# Side-chain substitutions in a minibinder against a phage tail assembly chaperone

The target was a phage tail assembly chaperone (TAC) from Methylorubrum, possibly a single domain of it. Its binding site comprised several helices and adjoining loops, mixing hydrophobic and charged surface.

Target sequence: MKIQKVDAEKIENGAWVGEIPDMGDLRLKTKGLNNAGFRKLQQTLMAAVPRQDRHQGRLPPKVMDEISAKCLLNHALIDWENLEDENGQPIPYSKDQARAFLTDPAYRPFFDACVYAATVVGEEQAAADEADEGNSQTA

Starting binder, 71 residues: DREKRQLKRLVREFAKRFGAPDEVVDVLEDIIDDDDFDPEALLQAVKDLMPNADELSYYLFERAVDAVTRR

Predicted structure:
């Protein structure tokens, strides 16, 4: 097995992620969850939660959803492909559309897909490195 | 075994993010490979073995595991 490394450039600038579980041919372009903007906003928003909104020192799931949606919207999700509405019409990426999908509980599967993609985007480089090696030897 | 491969990717990324040693990753991957694999056992082991992560990071890890294991 080749040594694996995190592609810091893809984490900070984003890359396409496919083969997302249970999402068919959906492709998401995301930054990694450990990118500087995501981490900074996450820390700021978590620190700003009033003590009275914490349940026994823990954040309620609704609060965690709200913080996560803001972080994903502003510092992770950049674009998508192969997303269609109920009538089979393509839904182009826009930040307003992304906000709607990330904040509406009816679209929880999309939220989870974004989290998965942002989690694994650095690992796609290990598979790409194997493909590059094959390309240099003969395609 | 696509699910197991995807779960191991999640564990490896989380461990790198929070500086967990290889021994911790090995334990977590053994949990994934167990015949009676339980996603809740994985989530609890992550919290126990990597207690330096923040609450939101555990939550997002849970969301990613749910995405992989949804059937």
């Amino acid at each position: 097995m080749k040594i694996q490394k995190v592609d810091a450039e893809k984490i900070e600038n984003g890359a396409w992620v496919g083969e997302i579980p249970d999402m068919g041919d959906l492709r998401l372009k995301t930054k990694g969850l450990n990118n500087a903007g995501f981490r900074k906003l996450q820390q700021t928003l978590m620190a700003a939660v009033p003590r009275q909104d914490r349940h026994q020192g823990r954040l309620p799931p609704k609060v965690m959803d709200e913080i996560s949606a803001k972080c994903l919207l502003n510092h992770a999700l950049i674009d998508w492909e192969n997303l269609e509405d109920e009538n089979g019409q393509p839904i182009p990426y826009s930040k307003d559309q992304a906000r709607a999908f990330l904040t509406d509980p009816a679209y929880r599967p999309f939220f989870d897909a974004c989290v998965y993609a942002a989690t694994v985007v650095g690992e796609e480089q290990a598979a790409a490195d194997e493909a590059d090696e094959g390309n240099s030897q003969t395609a | 075994d696509r699910e197991k491969r995807q779960l191991k990717r999640l564990v490896r990324e989380f461990a790198k993010r929070f500086g967990a040693p290889d021994e911790v990753v090995d334990v977590l991957e053994d949990i994934i490979d167990d015949d009676d694999f339980d996603p809740e056992a994985l989530l609890q082991a992550v919290k126990d073995l990597m207690p330096n992560a923040d609450e939101l990071s555990y939550y997002l890890f849970e969301r990613a595991v749910d995405a992989v294991t949804r059937r």

All structures and binding changes described here were computed, not measured. Substitutions refer to the binder, whose first and fourth helices formed most of the starting interface.

## 1. Q6→R/R12→K/R63→Q

Predicted binding deteriorated after Q6→R/R12→K/R63→Q. In helix 1, binder residue 6 left target Y116 for P21 and the E19 backbone, while residue 12 made no lasting contact before or after. In helix 4, Q63 hydrogen-bonded to target R108 but lost the arginine's salt bridge to D112 and packing against F111 and V115. Either loss could have been responsible.

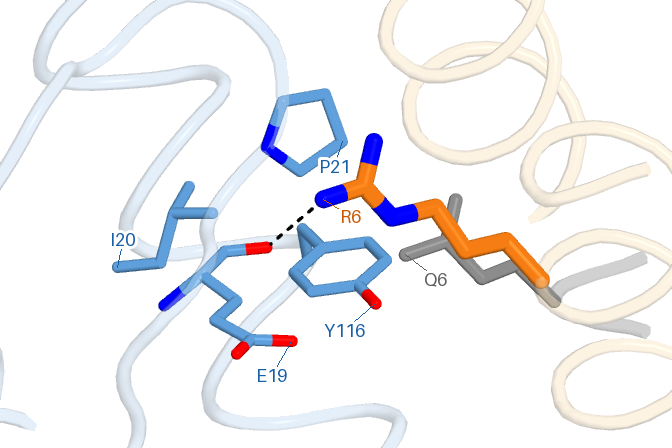
Q6→R near target E19, P21 and Y116, with the old side chain gray, the new one orange and target residues blue. Each close-up shows one of several predicted models, with close polar atoms joined by dashes; the discussion ignores those that don't recur across predictions.

## 2. L56→A

The L56→A variant was predicted to bind about as well as the running best. This helix 4 position still touched target Q42 and M46 but no longer reached M64, suggesting that leucine's bulk was dispensable.

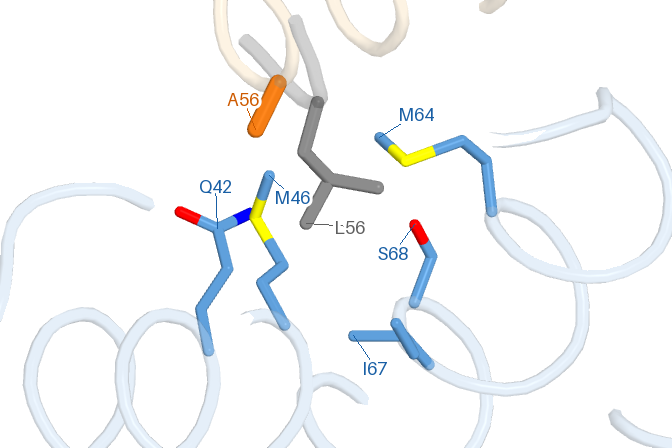
L56→A beside target Q42, M46 and M64.

## 3. E55→D/V68→S

The E55→D/V68→S variant was expected to bind less strongly. Binder E55 had lain against target R58 and L59, hydrogen-bonding to the latter's backbone; aspartate only grazed that loop. At the other end of helix 4, the small, polar serine largely gave up valine's packing against target Y116.

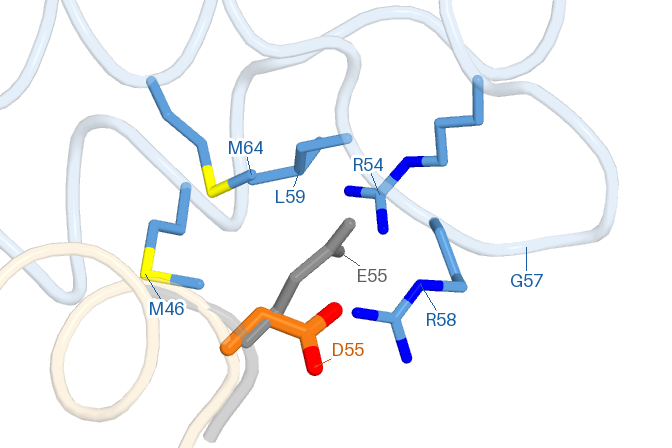
E55→D beside target R58, L59 and M64.

## 4. L60→Y

In helix 4, L60→Y left modelled binding essentially unchanged. Tyrosine retained leucine's hydrophobic contacts with target L33, F38 and V115, reached S68 and hydrogen-bonded to Q42. Binder Q6, K16 and D54 lost polar contacts, possibly offsetting these gains.

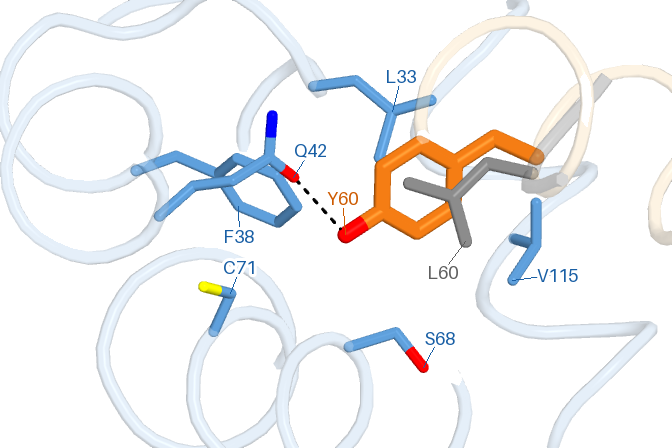
L60→Y among target L33, F38, Q42, S68 and V115.

## 5. D54→E/Y59→I/A67→L

Predicted binding strength for D54→E/Y59→I/A67→L fell far below the running best. The binder's loop residue D54 had hydrogen-bonded to target Q42. In helix 4, Y59 had rested on target M64 and hydrogen-bonded to D65 and R108, while A67 lay against D112. Isoleucine lacks tyrosine's hydroxyl, and leucine may have crowded D112, but the variant could not be placed reliably, so the cause remained open.

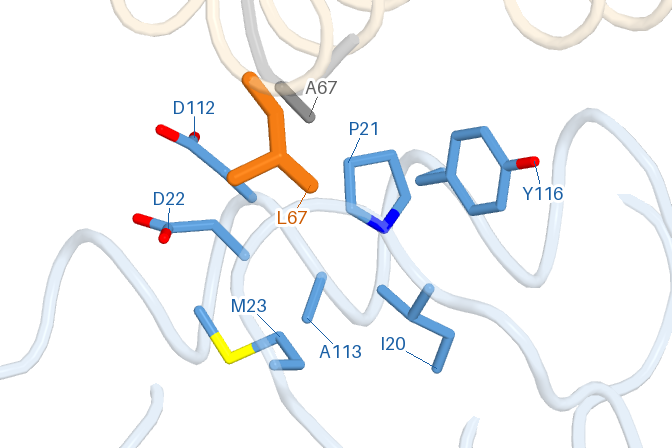
A67→L near target D112, A113 and Y116.

## 6. E55→D

Modelled binding remained comparable after E55→D alone. The shorter acid lost its packing on target R58 and L59 but kept the backbone hydrogen bond. The decline in variant 3 therefore probably involved V68→S, alone or in combination.

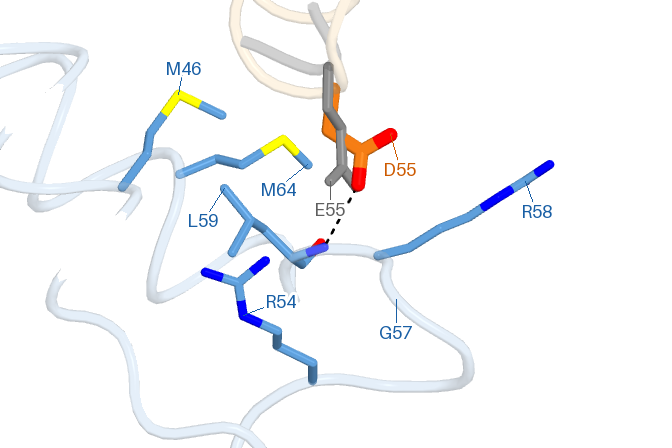
E55→D next to target R54, R58 and L59.

## 7. L56→F

Compared with the running best, L56→F was predicted to bind equivalently. The ring kept leucine's contacts and extended to target F38, I67 and S68. As alanine had also been tolerated, additional buried surface here appeared to offer little.

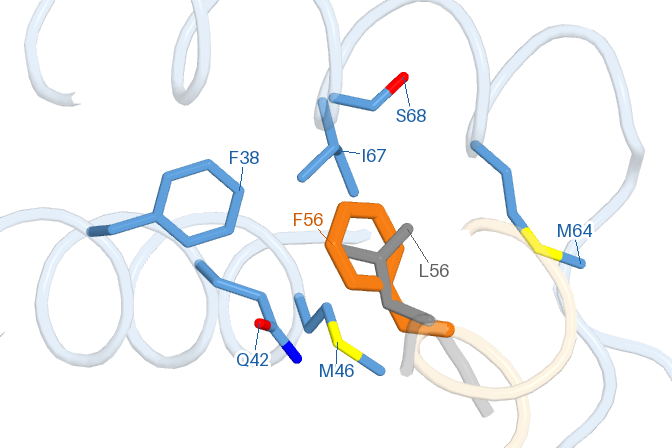
L56→F among target F38, Q42, M46, M64 and I67.

## 8. R2→F/R63→Y

The R2→F/R63→Y variant was expected to bind more weakly. Binder R2, in helix 1, exchanged a salt bridge with target E19 for packing on V120 and Q125. Y63 retained only target F111 and could not pair ionically with D112. The binder shifted, and its Q6 left target Y116, so neither substitution could be singled out.

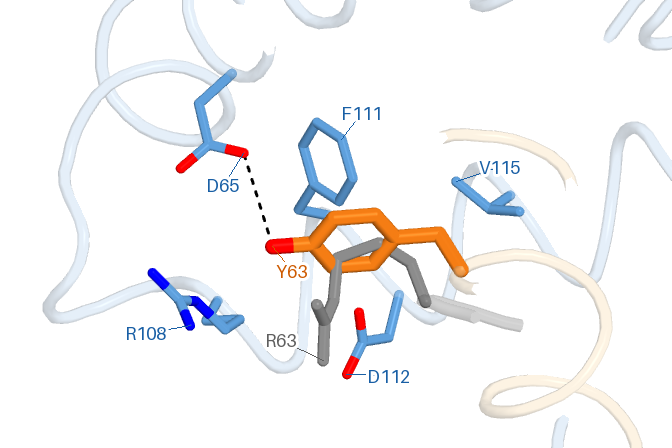
R63→Y near target R108, F111, D112 and V115.

## 9. V68→I

At the end of helix 4, V68→I weakened predicted binding. Isoleucine still rested on target Y116. The salt bridge from binder K16 to target E123 disappeared, but it had also done so without penalty in variant 4, so the contacts offered no clear explanation.

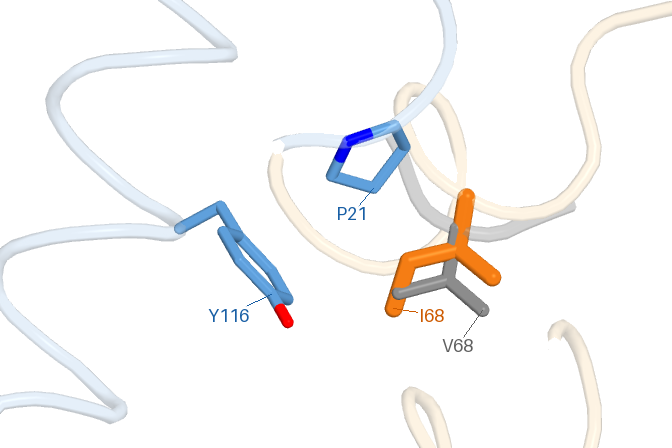
V68→I beside target P21 and Y116.

## 10. L60→H

Modelled binding strength for L60→H exceeded that of the running best. Histidine preserved the packing against target L33, F38 and V115 and added a hydrogen bond to S68; binder K16 also gained one to the target K5 backbone. A compact polar ring plausibly suited this hydrophobic pocket with its serine hydroxyl, whereas the larger tyrosine had bonded to Q42 without benefit. This variant became the running best.

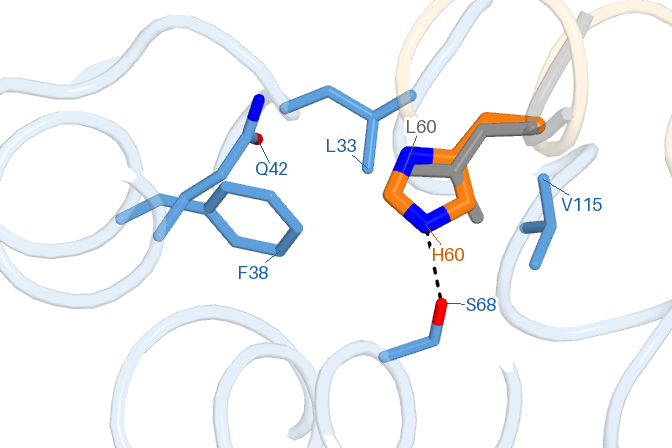
L60→H among target L33, F38, S68 and V115.

## 11. E55→Q/R70→E

Predicted binding declined after E55→Q/R70→E. Glutamine preserved the contacts with target R58 and L59 and added M64. Reversing the charge in the binder's C-terminal loop broke the salt bridge to target D112 and put E70 near the acidic target D22. That repulsion was a plausible cause, though it was not tested alone.

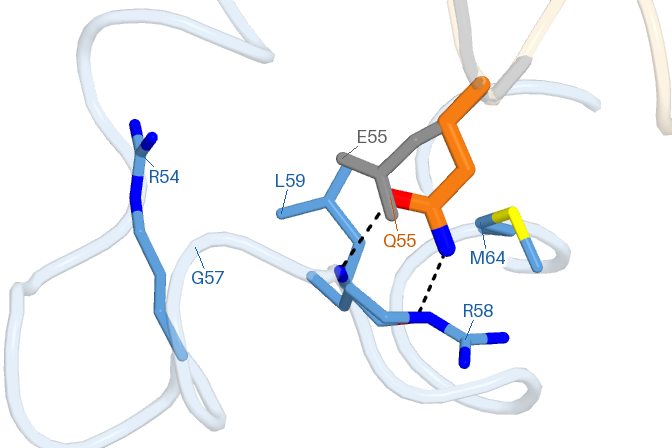
E55→Q beside target R58, L59 and M64.

## 12. K16→D/L56→I

The K16→D/L56→I variant was predicted to match the running best. In helix 1, aspartate abandoned lysine's salt bridge to target E123 and nearly all contact with target residues 4–6. Isoleucine kept leucine's partners and added target L59. The lysine's contacts thus seemed dispensable, unless the substitutions compensated for each other.

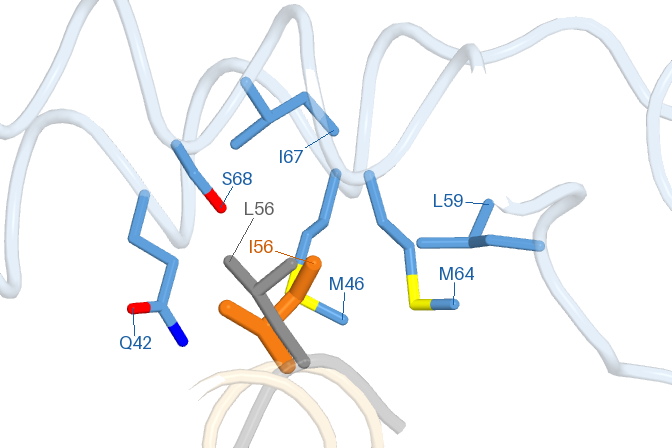
L56→I among target Q42, M46, L59 and M64.

## 13. D1→S/K4→R/Q6→N

The D1→S/K4→R/Q6→N variant was expected to bind more strongly. Binder residues 1 and 4 had no persistent target contact before or after. The shorter amide at position 6 kept its packing and hydrogen bond with target Y116 but released the E19 backbone. It may have fitted the tyrosine better, although the gain could not be apportioned. All three substitutions were carried forward.

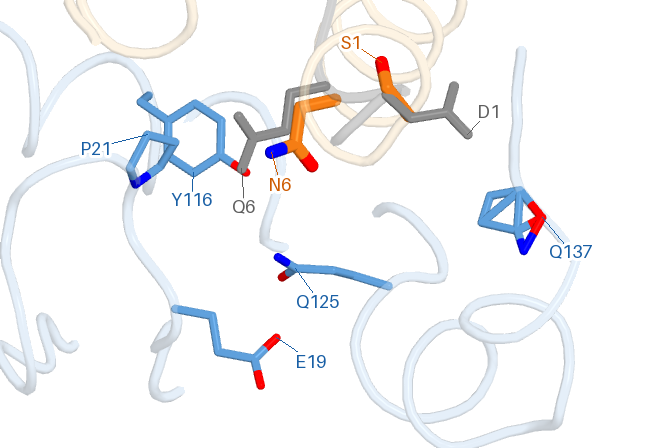
Q6→N and D1→S, with target E19, P21, Y116 and Q125.

## 14. R5→G/K16→R

In helix 1, R5→G/K16→R strengthened modelled binding. Binder residue 5 only brushed the target's C-terminal region in either form. R16 kept the salt bridge to target E123, hydrogen-bonded to Q4 and lay against V6. Its broad guanidinium group may have linked these two target segments better than lysine, but glycine's contribution was not separated. The pair entered the running best.

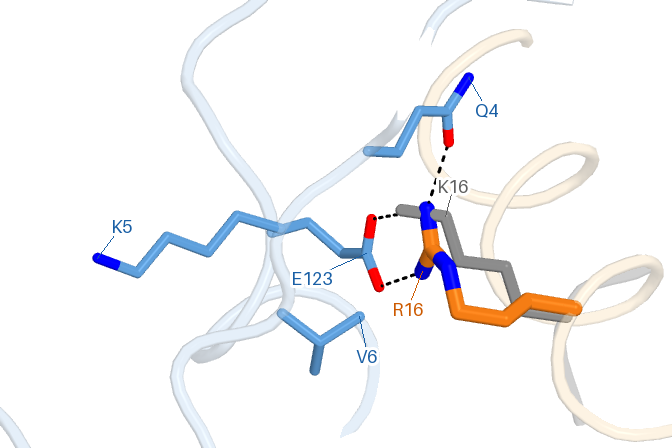
K16→R near target Q4, V6 and E123.

## 15. R17→K

Predicted binding strength for R17→K was far lower than for the running best. Lysine at this helix 1 position conserved the charge and the packing on target N34, and even added a hydrogen bond to it. The contacts did not account for the decline.

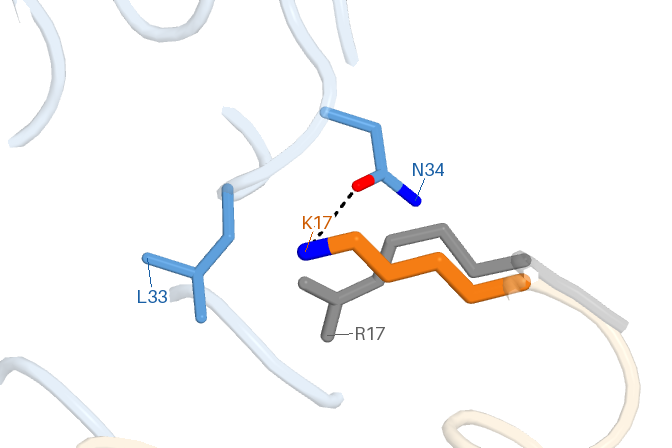
R17→K beside target L33 and N34.

## 16. N6→Q/L56→F

Modelled binding deteriorated after N6→Q/L56→F. Glutamine still touched target Y116, but reached P21 and moved its hydrogen bond to the E19 backbone. Phenylalanine added target L59 and I67, while binder D54 lost its bond to target Q42. Since L56→F had been neutral in an earlier background, position 6 was the likelier cause.

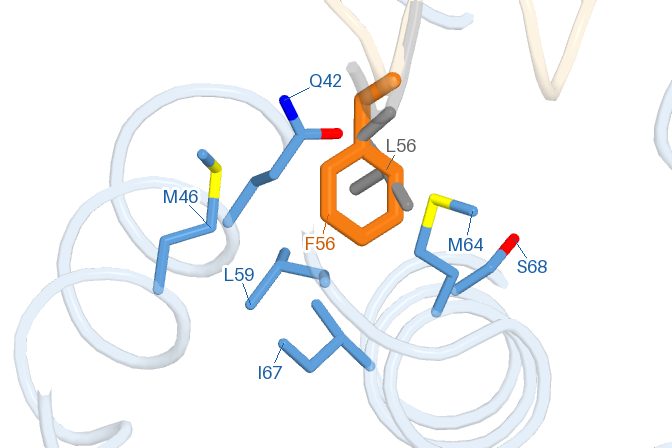
L56→F among target Q42, M46, L59, M64 and I67.

## 17. R63→M

Against the running best, R63→M was predicted to bind far worse. Methionine preserved the packing on target F111, D112 and V115 but could not form the D112 salt bridge. Binder N6 also lost its hydrogen bond to target Y116, and binder L10 its packing there. The positive charge therefore appeared important, despite the nearby target R108.

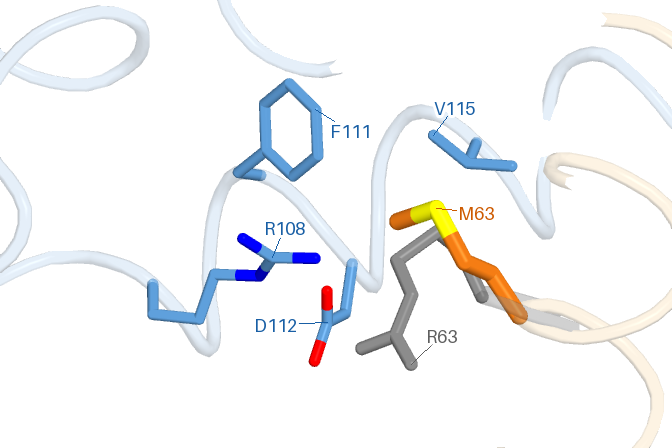
R63→M near target R108, F111, D112 and V115.

## 18. R12→K/E13→A/R17→K

The R12→K/E13→A/R17→K variant was expected to bind less strongly. Along helix 1, residue 12 remained peripheral, A13 kept target E123 but lost T119, and K17 still lay against target N34. R17→K could have explained the decline, although the contacts did not show why it was milder than in variant 15.

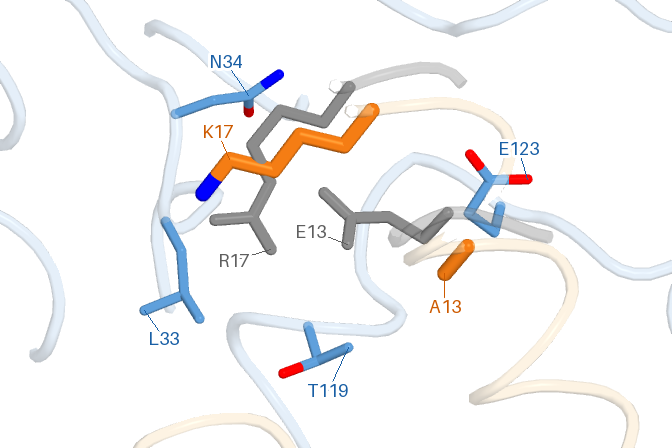
E13→A and R17→K, with target L33, N34, T119 and E123.

## 19. G5→A

In helix 1, G5→A left predicted binding about the same. Glycine had only skimmed target A126, and alanine made no lasting contact, consistent with a peripheral position. Glycine was retained.

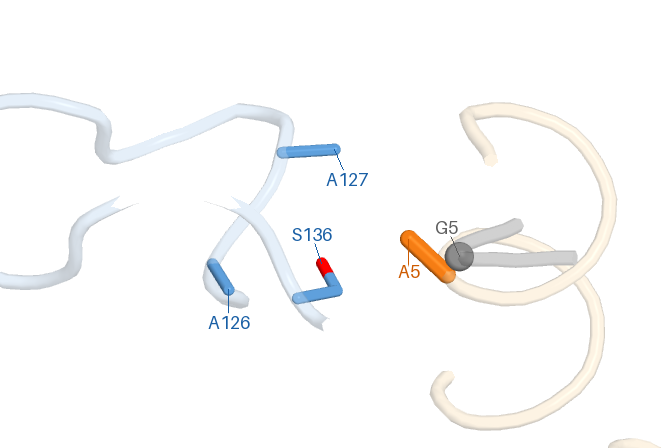
G5→A near target A126 and A127.

## 20. The final design and what the target favors

The best design was variant 14, which carried D1→S/K4→R/R5→G/Q6→N/K16→R/L60→H. It was predicted to bind far better than the starting binder, with a confidently modelled interface.

Final sequence: SRERGNLKRLVREFARRFGAPDEVVDVLEDIIDDDDFDPEALLQAVKDLMPNADELSYYHFERAVDAVTRR

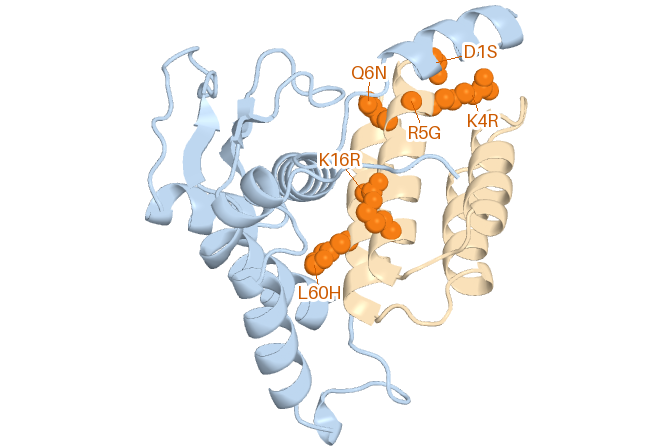
The final complex, with the target pale blue, the binder pale orange and side chains that differed from the start as orange spheres.

In helix 4, the predictions favored histidine at binder position 60, filling the target's L33/F38/V115 pocket while bonding to S68, and arginine at 63, combining packing with a salt bridge to target D112. Valine was preferred at binder position 68, against target Y116. Binder Y59 and R70 made polar contacts worth preserving, although neither was varied alone. Binder position 56 tolerated small and large hydrophobic residues, and position 55 a shorter acid.

In helix 1, the predictions favored arginine at 17, beside target N34. On evidence from combined substitutions, they also favored a short amide at 6, bonded to target Y116, and arginine at 16, between target Q4 and E123. The changes to avoid were removing the charge at binder position 63 and making the seemingly conservative R17→K and V68→I exchanges, and, less certainly, placing an acid at 70 or serine at 68.